Side-chain chemistry at an antibody interface with a PH domain-containing protein

An exposed strand beside a helix poses a mixed chemical problem. The strand offers backbone groups that need hydrogen-bond partners, while nonpolar side chains that favor burial lie close to glutamates that favor water or a polar partner. An antibody Fv faced such a site on a PH domain-containing protein from Nitrospirota. The structures and binding outcomes described here were all computed predictions, with no measurement behind them.

Target sequence: MHYVRIGKKALNLDSIAYCEVQAWQDELTVKVYFTGSANNTPLVFGEAEAKDLWKYLEYIAEKPV

Starting design: VH: QVQLVQSGAEVKKPGSSVKVSCKASGGIFSYAFISWVRQAPGQGLEWMGWIYPINGRTNYAQKFQGRVIITADESSNTAYMELNSLKSEDTAVYYCAKLIIFLDIRKGTIIGIVLDIWGQGTMVTVSS VL: DIVLTQTPLSLPVSLGDQASISCRSSQSVLYSKNNTFLHWYLQKPGQSPKLLIYKVSNRASGVPDRFSGSGSGTDFTLKISRVEAEDLGVYFCSQSVHGPPVTFGAGTKLELK

In silico complex, binder last:
Amino acid sequence: MHYVRIGKKALNLDSIAYCEVQAWQDELTVKVYFTGSANNTPLVFGEAEAKDLWKYLEYIAEKPV
Amino acid sequence: QVQLVQSGAEVKKPGSSVKVSCKASGGIFSYAFISWVRQAPGQGLEWMGWIYPINGRTNYAQKFQGRVIITADESSNTAYMELNSLKSEDTAVYYCAKLIIFLDIRKGTIIGIVLDIWGQGTMVTVSS
Amino acid sequence: DIVLTQTPLSLPVSLGDQASISCRSSQSVLYSKNNTFLHWYLQKPGQSPKLLIYKVSNRASGVPDRFSGSGSGTDFTLKISRVEAEDLGVYFCSQSVHGPPVTFGAGTKLELK
């Protein structure tokens, strides 16, 4: 299992299905959608937590498409 | 509220170049991706490419590869699109847009994008 | 590239009518469950395009609930339950599955009879 610490939370990277990433007025928002969620309800990160999470994720956005 | 403000209309001769600017209000560029899309008069929309302003990485549509240069200046919250070797068929309104992106973490890939906020458009007319 | 075919290209209506616009893709735009990357934009006369609906059925902020999107696989529909004057313009479907390139339908002009 691969975990990252974001603020006071530990996220299991293996349980993440996909993320939605947007910036609005100086605020970064990352919504994390987990595998097996019946309602497809995301965990929403903003402010400092979103910036910390993005550091682990931005390498994906830097790849050639 | 949040706006992308583009530079004014341009009239150009064939063979020349144009550089359109797109300035974001606030600090939107800190983590935003910017796309460029054009629309010829009476025609549909055509995606040109995008940039991630923090590191300058770009992706261009095949049609524009070699003629388009997309750049950004994070310190001024401004993106630029330069189109070279202009032809009459490049006459269009050029739009910038801020993206929402979707990532598959396990596969490590971008799986979708949405053009969320659009600039007002910049008319570029190419005529001899 | 994935080709999007919109029908009709012109849709004359009276205010208060229901309207329905179709978008068909040449390939599936489904990535995974809950991730079908088919979107709708509205371009009002003299304005830039604006996001209306993303991922088939999600309304963008400020979009009235008289707009609804549906569909799956390769066949998608935008519906307007009661057309208002502010809804007139050109509707574009768009796909972005697997990221770029983004492609657009040719547009459907919603106009008064």

Numbering runs sequentially along each chain and follows no antibody scheme. H: and L: mark the binder's heavy and light chains, and residues without a prefix belong to the target.

In the starting model, CDR-H3 ran along the target strand, with H:Ile101 and H:Leu103 making backbone hydrogen bonds to Val21 and Cys19. CDR-H1 and CDR-H2 met the helix bearing Trp54 and Glu62, and the light chain touched Tyr18, Asn40 and Val65. This design served as the best design so far until a variant surpassed it.

The variant with methionine in place of H:Ile105 and tryptophan in place of H:Lys107, both in CDR-H3, was predicted to be a far weaker binder than the starting design. The isoleucine had nestled against Ile16, Cys19 and Leu57, while the lysine only grazed Lys63. The variant could not be placed reliably on the target, so its contacts were unknown and neither edit could be singled out. Both were dropped.

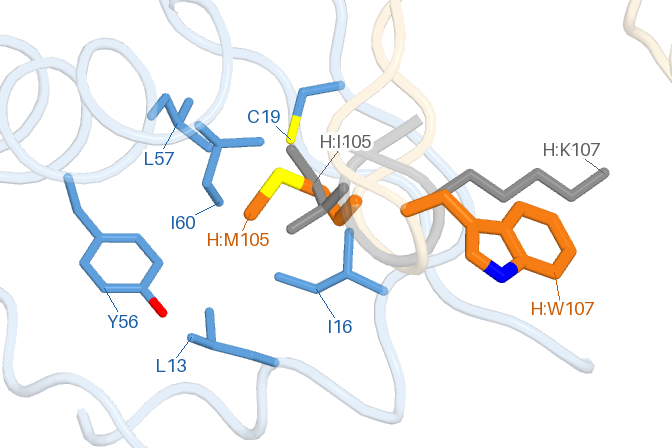
Methionine at H:105 and tryptophan at H:107 near Ile16, Cys19 and Leu57, with old side chains gray, new ones orange and target residues blue. The close-ups each come from a single predicted structure, whose polar contacts are dashed; some don't hold up in repeat predictions, and the text doesn't count them.

What leucine in place of H:Phe102 produced was weaker predicted binding. This CDR-H3 ring had rested against Tyr18 and Glu20 on the strand. The model gave no trustworthy arrangement for the variant, but a flat aromatic face plausibly covered those side chains better than leucine could. Phenylalanine stayed.

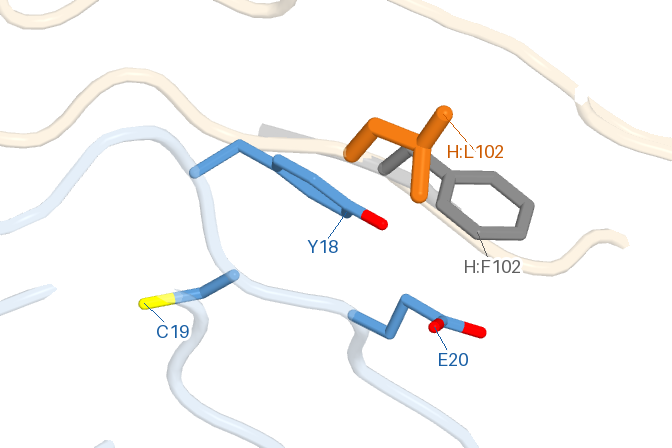
Leucine in place of H:Phe102, with Tyr18, Cys19 and Glu20.

With lysine in place of H:Ile101 and valine in place of H:Phe102, modelled binding deteriorated sharply. The isoleucine had met Val21 through both backbone and side chain, and the way the variant would sit was uncertain. Putting a charge beside a nonpolar residue and removing the neighboring ring could each have been costly. Neither edit was kept.

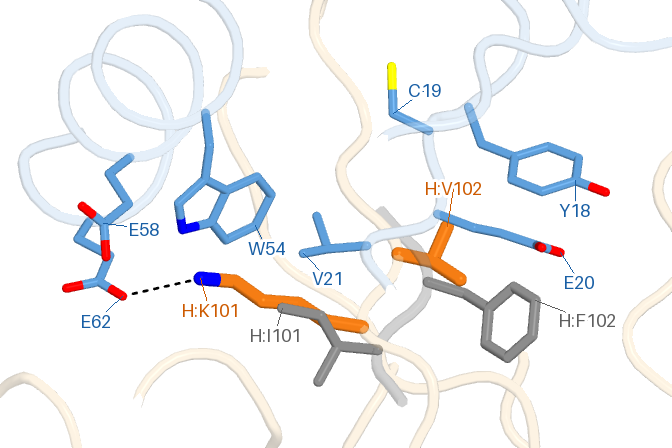
Lysine at H:101 and valine at H:102, with the strand from Tyr18 to Val21 and with Trp54.

Introducing serine in place of H:Asn55, in CDR-H2, gave an improvement in predicted binding. Asparagine had hydrogen-bonded to Glu62, whereas serine simply lay against it, and H:Tyr52 gained contact with Glu58. The smaller residue may have let the loop settle against the helix, outweighing the lost bond. This variant became the best design so far.

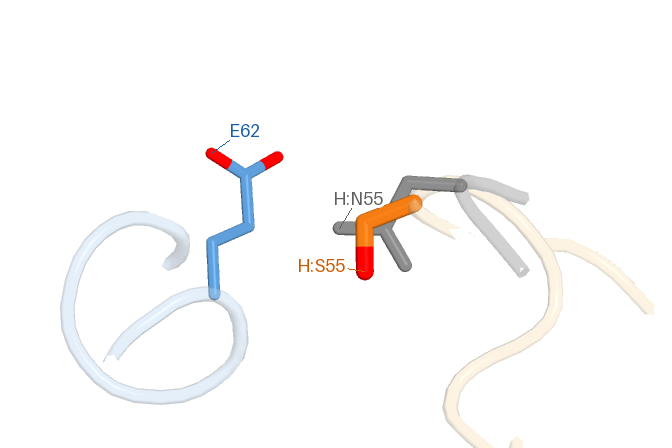
Serine in place of H:Asn55, beside Glu62.

For leucine in place of H:Ile101, expected binding moved in neither direction. The backbone bond to Val21 survived, although the side chain no longer pressed against that residue. Elsewhere, H:Lys98 gained contact with Ala23 and H:Ile110 with Ala61. The position apparently tolerated another nonpolar shape while the strand pairing held. Isoleucine was retained.

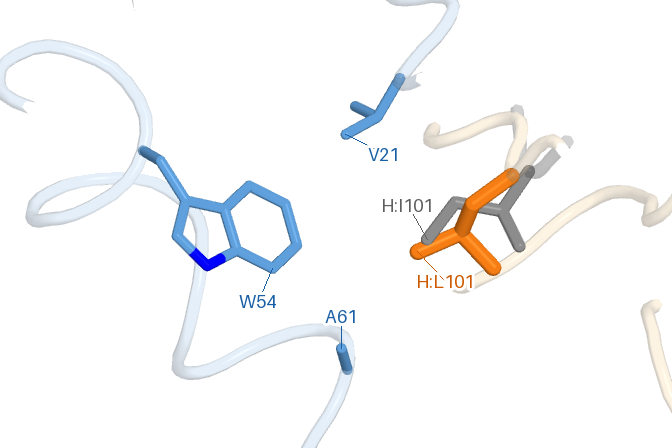
Leucine in place of H:Ile101, with Val21, Trp54 and Ala61.

The variant with arginine in place of H:Ile54, in CDR-H2, was a stronger binder in the prediction than the best design so far. Isoleucine had hardly reached Glu58, but arginine lay along it and formed a salt bridge, and H:Lys98 gained contact with Ala23. A long, positively charged side chain probably suited this acidic stretch of helix. The edit was carried forward alongside H:Ser55.

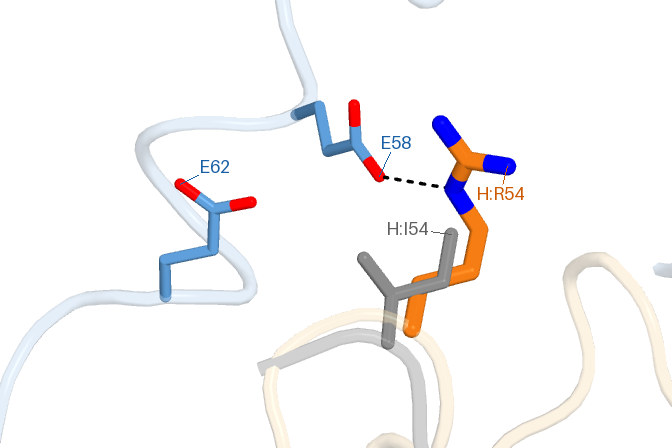
Arginine in place of H:Ile54, with Glu58 and Glu62.

Methionine in place of H:Tyr52, together with phenylalanine in place of H:Ile111 in CDR-H3, produced weaker computed binding. The tyrosine had hydrogen-bonded to Trp54 and Glu58 and lain against both, as well as Ala61 and Glu62. Methionine kept only the packing with Trp54 and Glu62. The new phenylalanine leaned on Tyr18, which isoleucine had just brushed, and other contacts shifted, including loss of the H:Gly108 backbone bond to Lys63. Losing the tyrosine hydroxyl was a likely cost, though it was not tested alone. The pair was discarded.

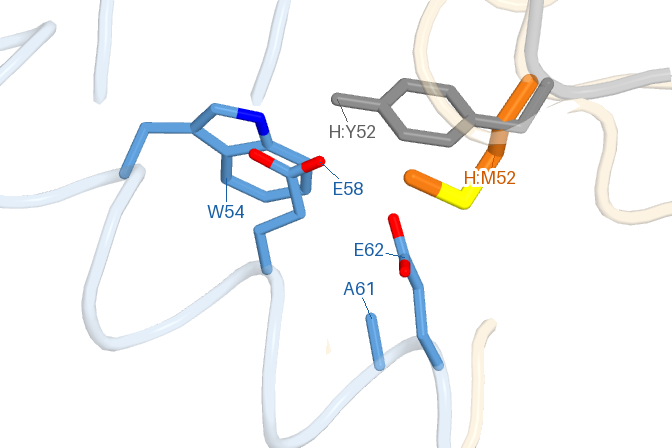
Methionine in place of H:Tyr52, with Trp54, Glu58, Ala61 and Glu62.

With glutamate in place of H:Gly108, in CDR-H3, predicted binding remained comparable. Glutamate preserved the backbone bond to Lys63 and added a salt bridge to it, a hydrogen bond to Tyr59, and packing against Tyr59 and Ile60. The cost of stripping water from a carboxylate and ordering a flexible side chain may have cancelled these gains. Glycine stayed.

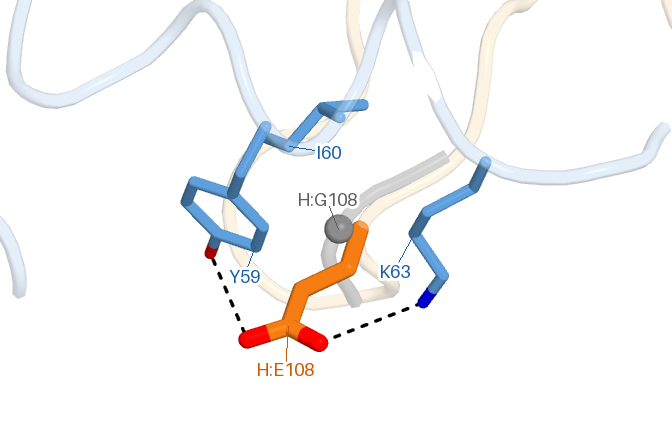
Glutamate in place of H:Gly108, with Tyr59, Ile60 and Lys63.

Introducing alanine in place of H:Ile28, in CDR-H1, and glycine in place of H:Asp104, in CDR-H3, brought an improvement in modelled binding. Alanine gave up the isoleucine's packing against Trp24 and only skimmed the stretch from Ala23 to Asp26. Glycine, like the aspartate, made just glancing contact near Ala17 and Ile60, and H:Ile105 lost touch with Leu57. These contacts did not explain the gain. Removing a charge from nonpolar surroundings might have helped, but neither edit was isolated. Both entered the best design so far.

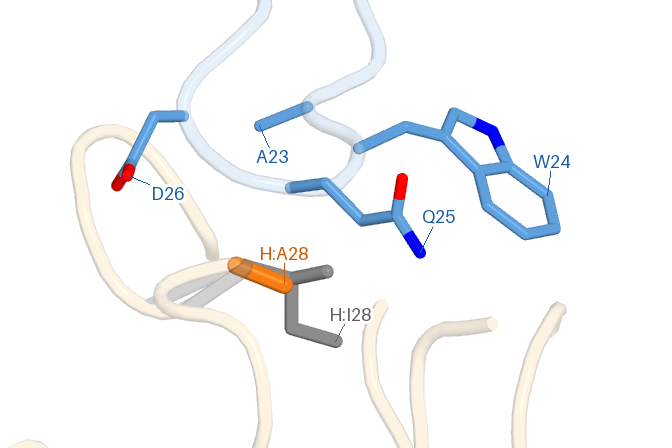
Alanine in place of H:Ile28, with Ala23, Trp24, Gln25 and Asp26.

For tyrosine in place of H:Arg54, the direction of predicted binding was steeply downward. Tyrosine still lay against Glu58 but could not form the salt bridge, and H:Tyr52 lost contact with Ala61. Together with the earlier gain over isoleucine, this suggested that charge pairing mattered here more than bulk. Arginine was kept.

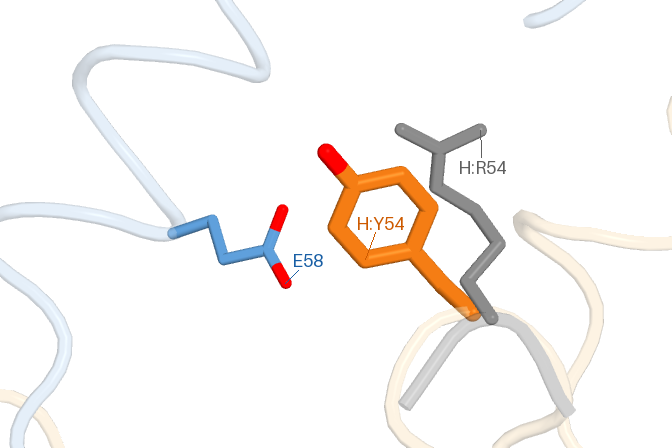
Tyrosine in place of H:Arg54, beside Glu58.

The variant with lysine in place of H:Arg106, in CDR-H3, was computed to bind about as well as the best design so far. Arginine had hydrogen-bonded to the backbone of Asp14, whereas lysine found no lasting partner on the target. That bond therefore seemed to contribute little, perhaps because water could replace it. The edit was not adopted.

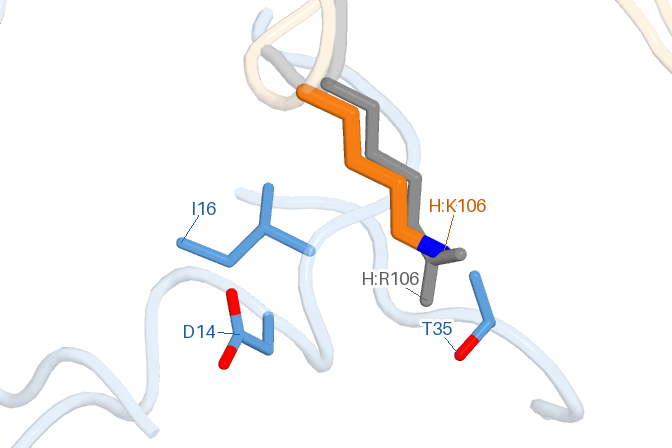
Lysine in place of H:Arg106, with Asp14, Ile16 and Thr35.

Valine in place of H:Ile105 left predicted binding essentially unaltered. Isoleucine had by now been touching Ile16 and Cys19, while valine touched Ile16 and Leu57. Both side chains are nonpolar and branch next to the backbone, so the shorter one seemed to trade one contact for an equivalent. Isoleucine remained.

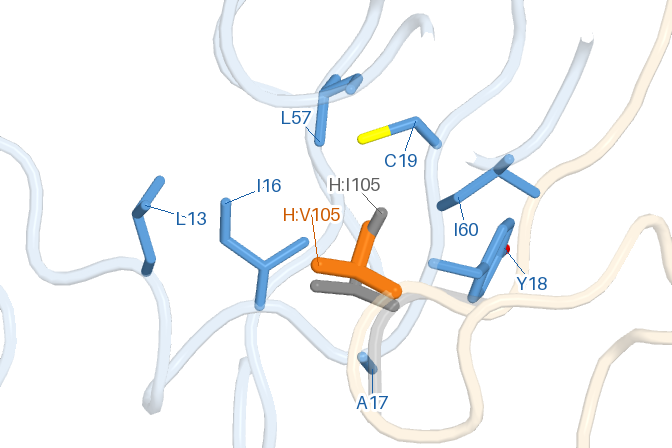
Valine in place of H:Ile105, among residues including Ile16, Cys19 and Leu57.

With isoleucine in place of H:Leu103, expected binding stayed about level. The backbone bond to Cys19 and the packing against Val21 and Ile60 persisted. The side chain exchanged Trp54 for Cys19 and Leu57, and H:Ile105 regained Leu57. The nonpolar patch between strand and helix appeared to accept either isomer, and leucine was left in place.

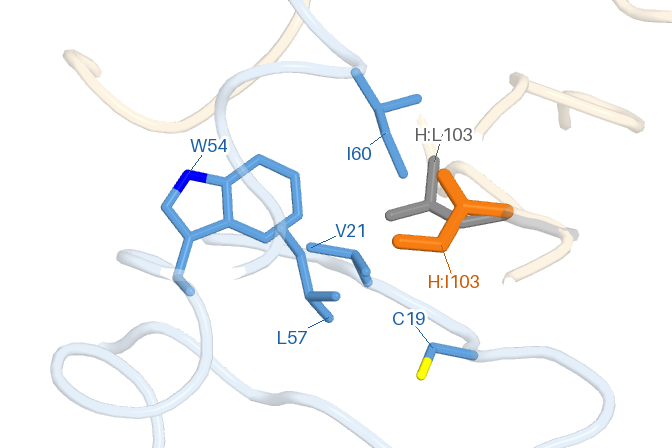
Isoleucine in place of H:Leu103, with Cys19, Val21, Trp54, Leu57 and Ile60.

Introducing leucine in place of H:Ile110, in CDR-H3, gave no real shift in modelled binding. Both residues only brushed Ile60, which probably left little to gain or lose directly. H:Phe33 picked up contact with Trp54, while H:Tyr52 lost its packing against Trp54 and Ala61. The edit was set aside.

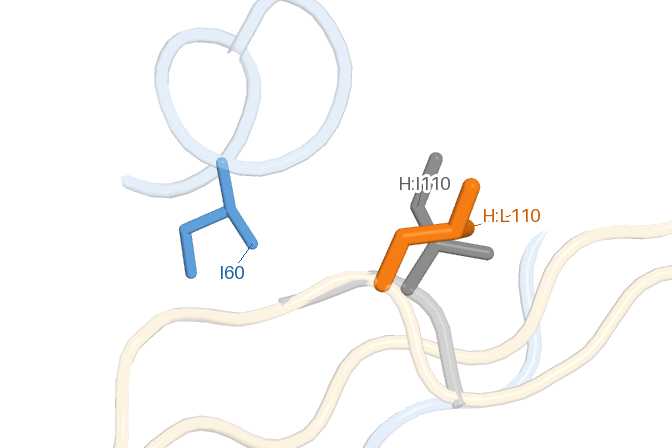
Leucine in place of H:Ile110, near Ile60.

For glycine in place of H:Phe102 with glutamate in place of H:Gly104, predicted binding went downward. Glycine lost the ring's packing against Tyr18 and Glu20, and glutamate made only marginal contact with Ala17 and Ile60. Among other rearrangements, L:Tyr31 gained contact with Tyr18 and H:Gly108 lost its bond to Lys63. The decline fitted the earlier removals of the ring, although the acid at H:104 could have shared the blame. Both edits were rejected.

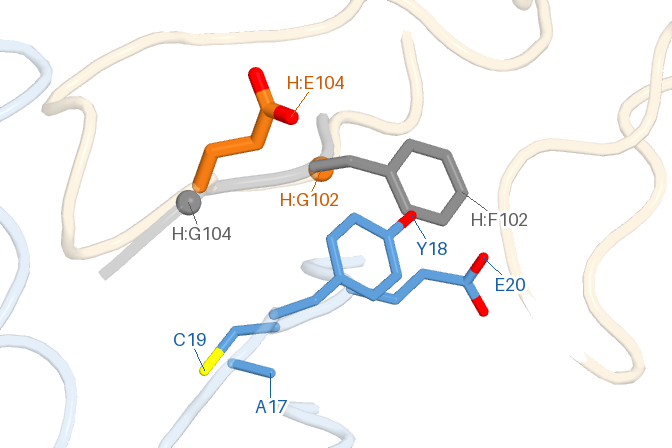
Glycine at H:102 and glutamate at H:104, with Ala17, Tyr18, Cys19 and Glu20.

The variant with leucine in place of H:Ala28 was no different in predicted binding from the best design so far. Where alanine had only skimmed the target, leucine made a backbone hydrogen bond with Gln25. That bond brought no evident benefit, and side-chain size seemed to matter little here. Alanine stayed.

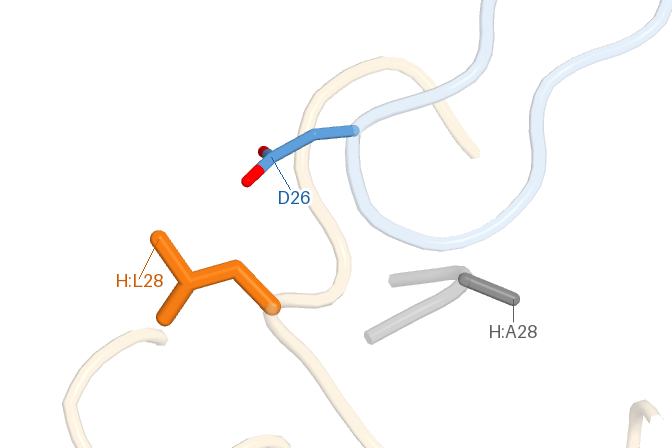
Leucine in place of H:Ala28 near Asp26, with the old binder laid onto the new pose.

The best design overall therefore carried H:Ala28, H:Arg54, H:Ser55 and H:Gly104. It was predicted to bind far better than the starting design, and its interface was modelled with confidence.

Final design: VH: QVQLVQSGAEVKKPGSSVKVSCKASGGAFSYAFISWVRQAPGQGLEWMGWIYPRSGRTNYAQKFQGRVIITADESSNTAYMELNSLKSEDTAVYYCAKLIIFLGIRKGTIIGIVLDIWGQGTMVTVSS VL: DIVLTQTPLSLPVSLGDQASISCRSSQSVLYSKNNTFLHWYLQKPGQSPKLLIYKVSNRASGVPDRFSGSGSGTDFTLKISRVEAEDLGVYFCSQSVHGPPVTFGAGTKLELK

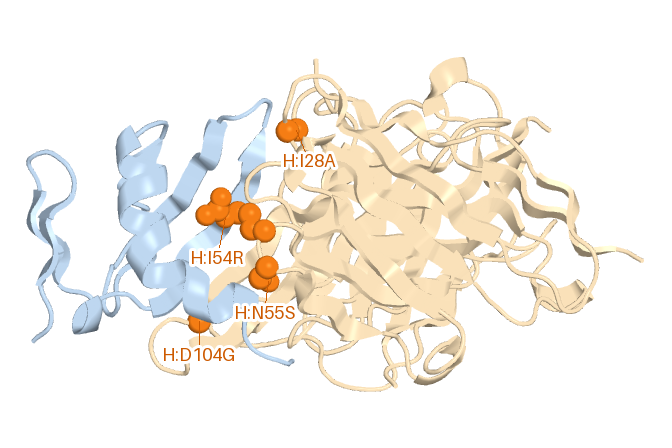
The whole final complex, with the target pale blue, the binder pale orange and side chains that differ from the start as orange spheres.

Along the target strand, the predictions favored backbone pairing with Val21 and Cys19 from branched nonpolar residues at H:101 and H:103, and an aromatic ring at H:102 over Tyr18 and Glu20. Isoleucine or valine at H:105 suited the patch around Ile16. Along the helix, they favored arginine at H:54 to pair with Glu58 and a small serine at H:55 beside Glu62, with tyrosine retained at H:52 to bond with Trp54 and Glu58.

The clearest changes to avoid were removing the H:102 ring and exchanging the H:54 arginine for an uncharged, bulky residue. Lysine at H:101, methionine at H:52 or H:105, tryptophan at H:107, phenylalanine at H:111 and glutamate at H:104 were suspect only as members of unfavorable pairs. Extra polar contacts with Gln25, Tyr59 or Lys63 brought no predicted gain, so the models favored a well-matched nonpolar core and a charge placed against Glu58 over simply adding contacts.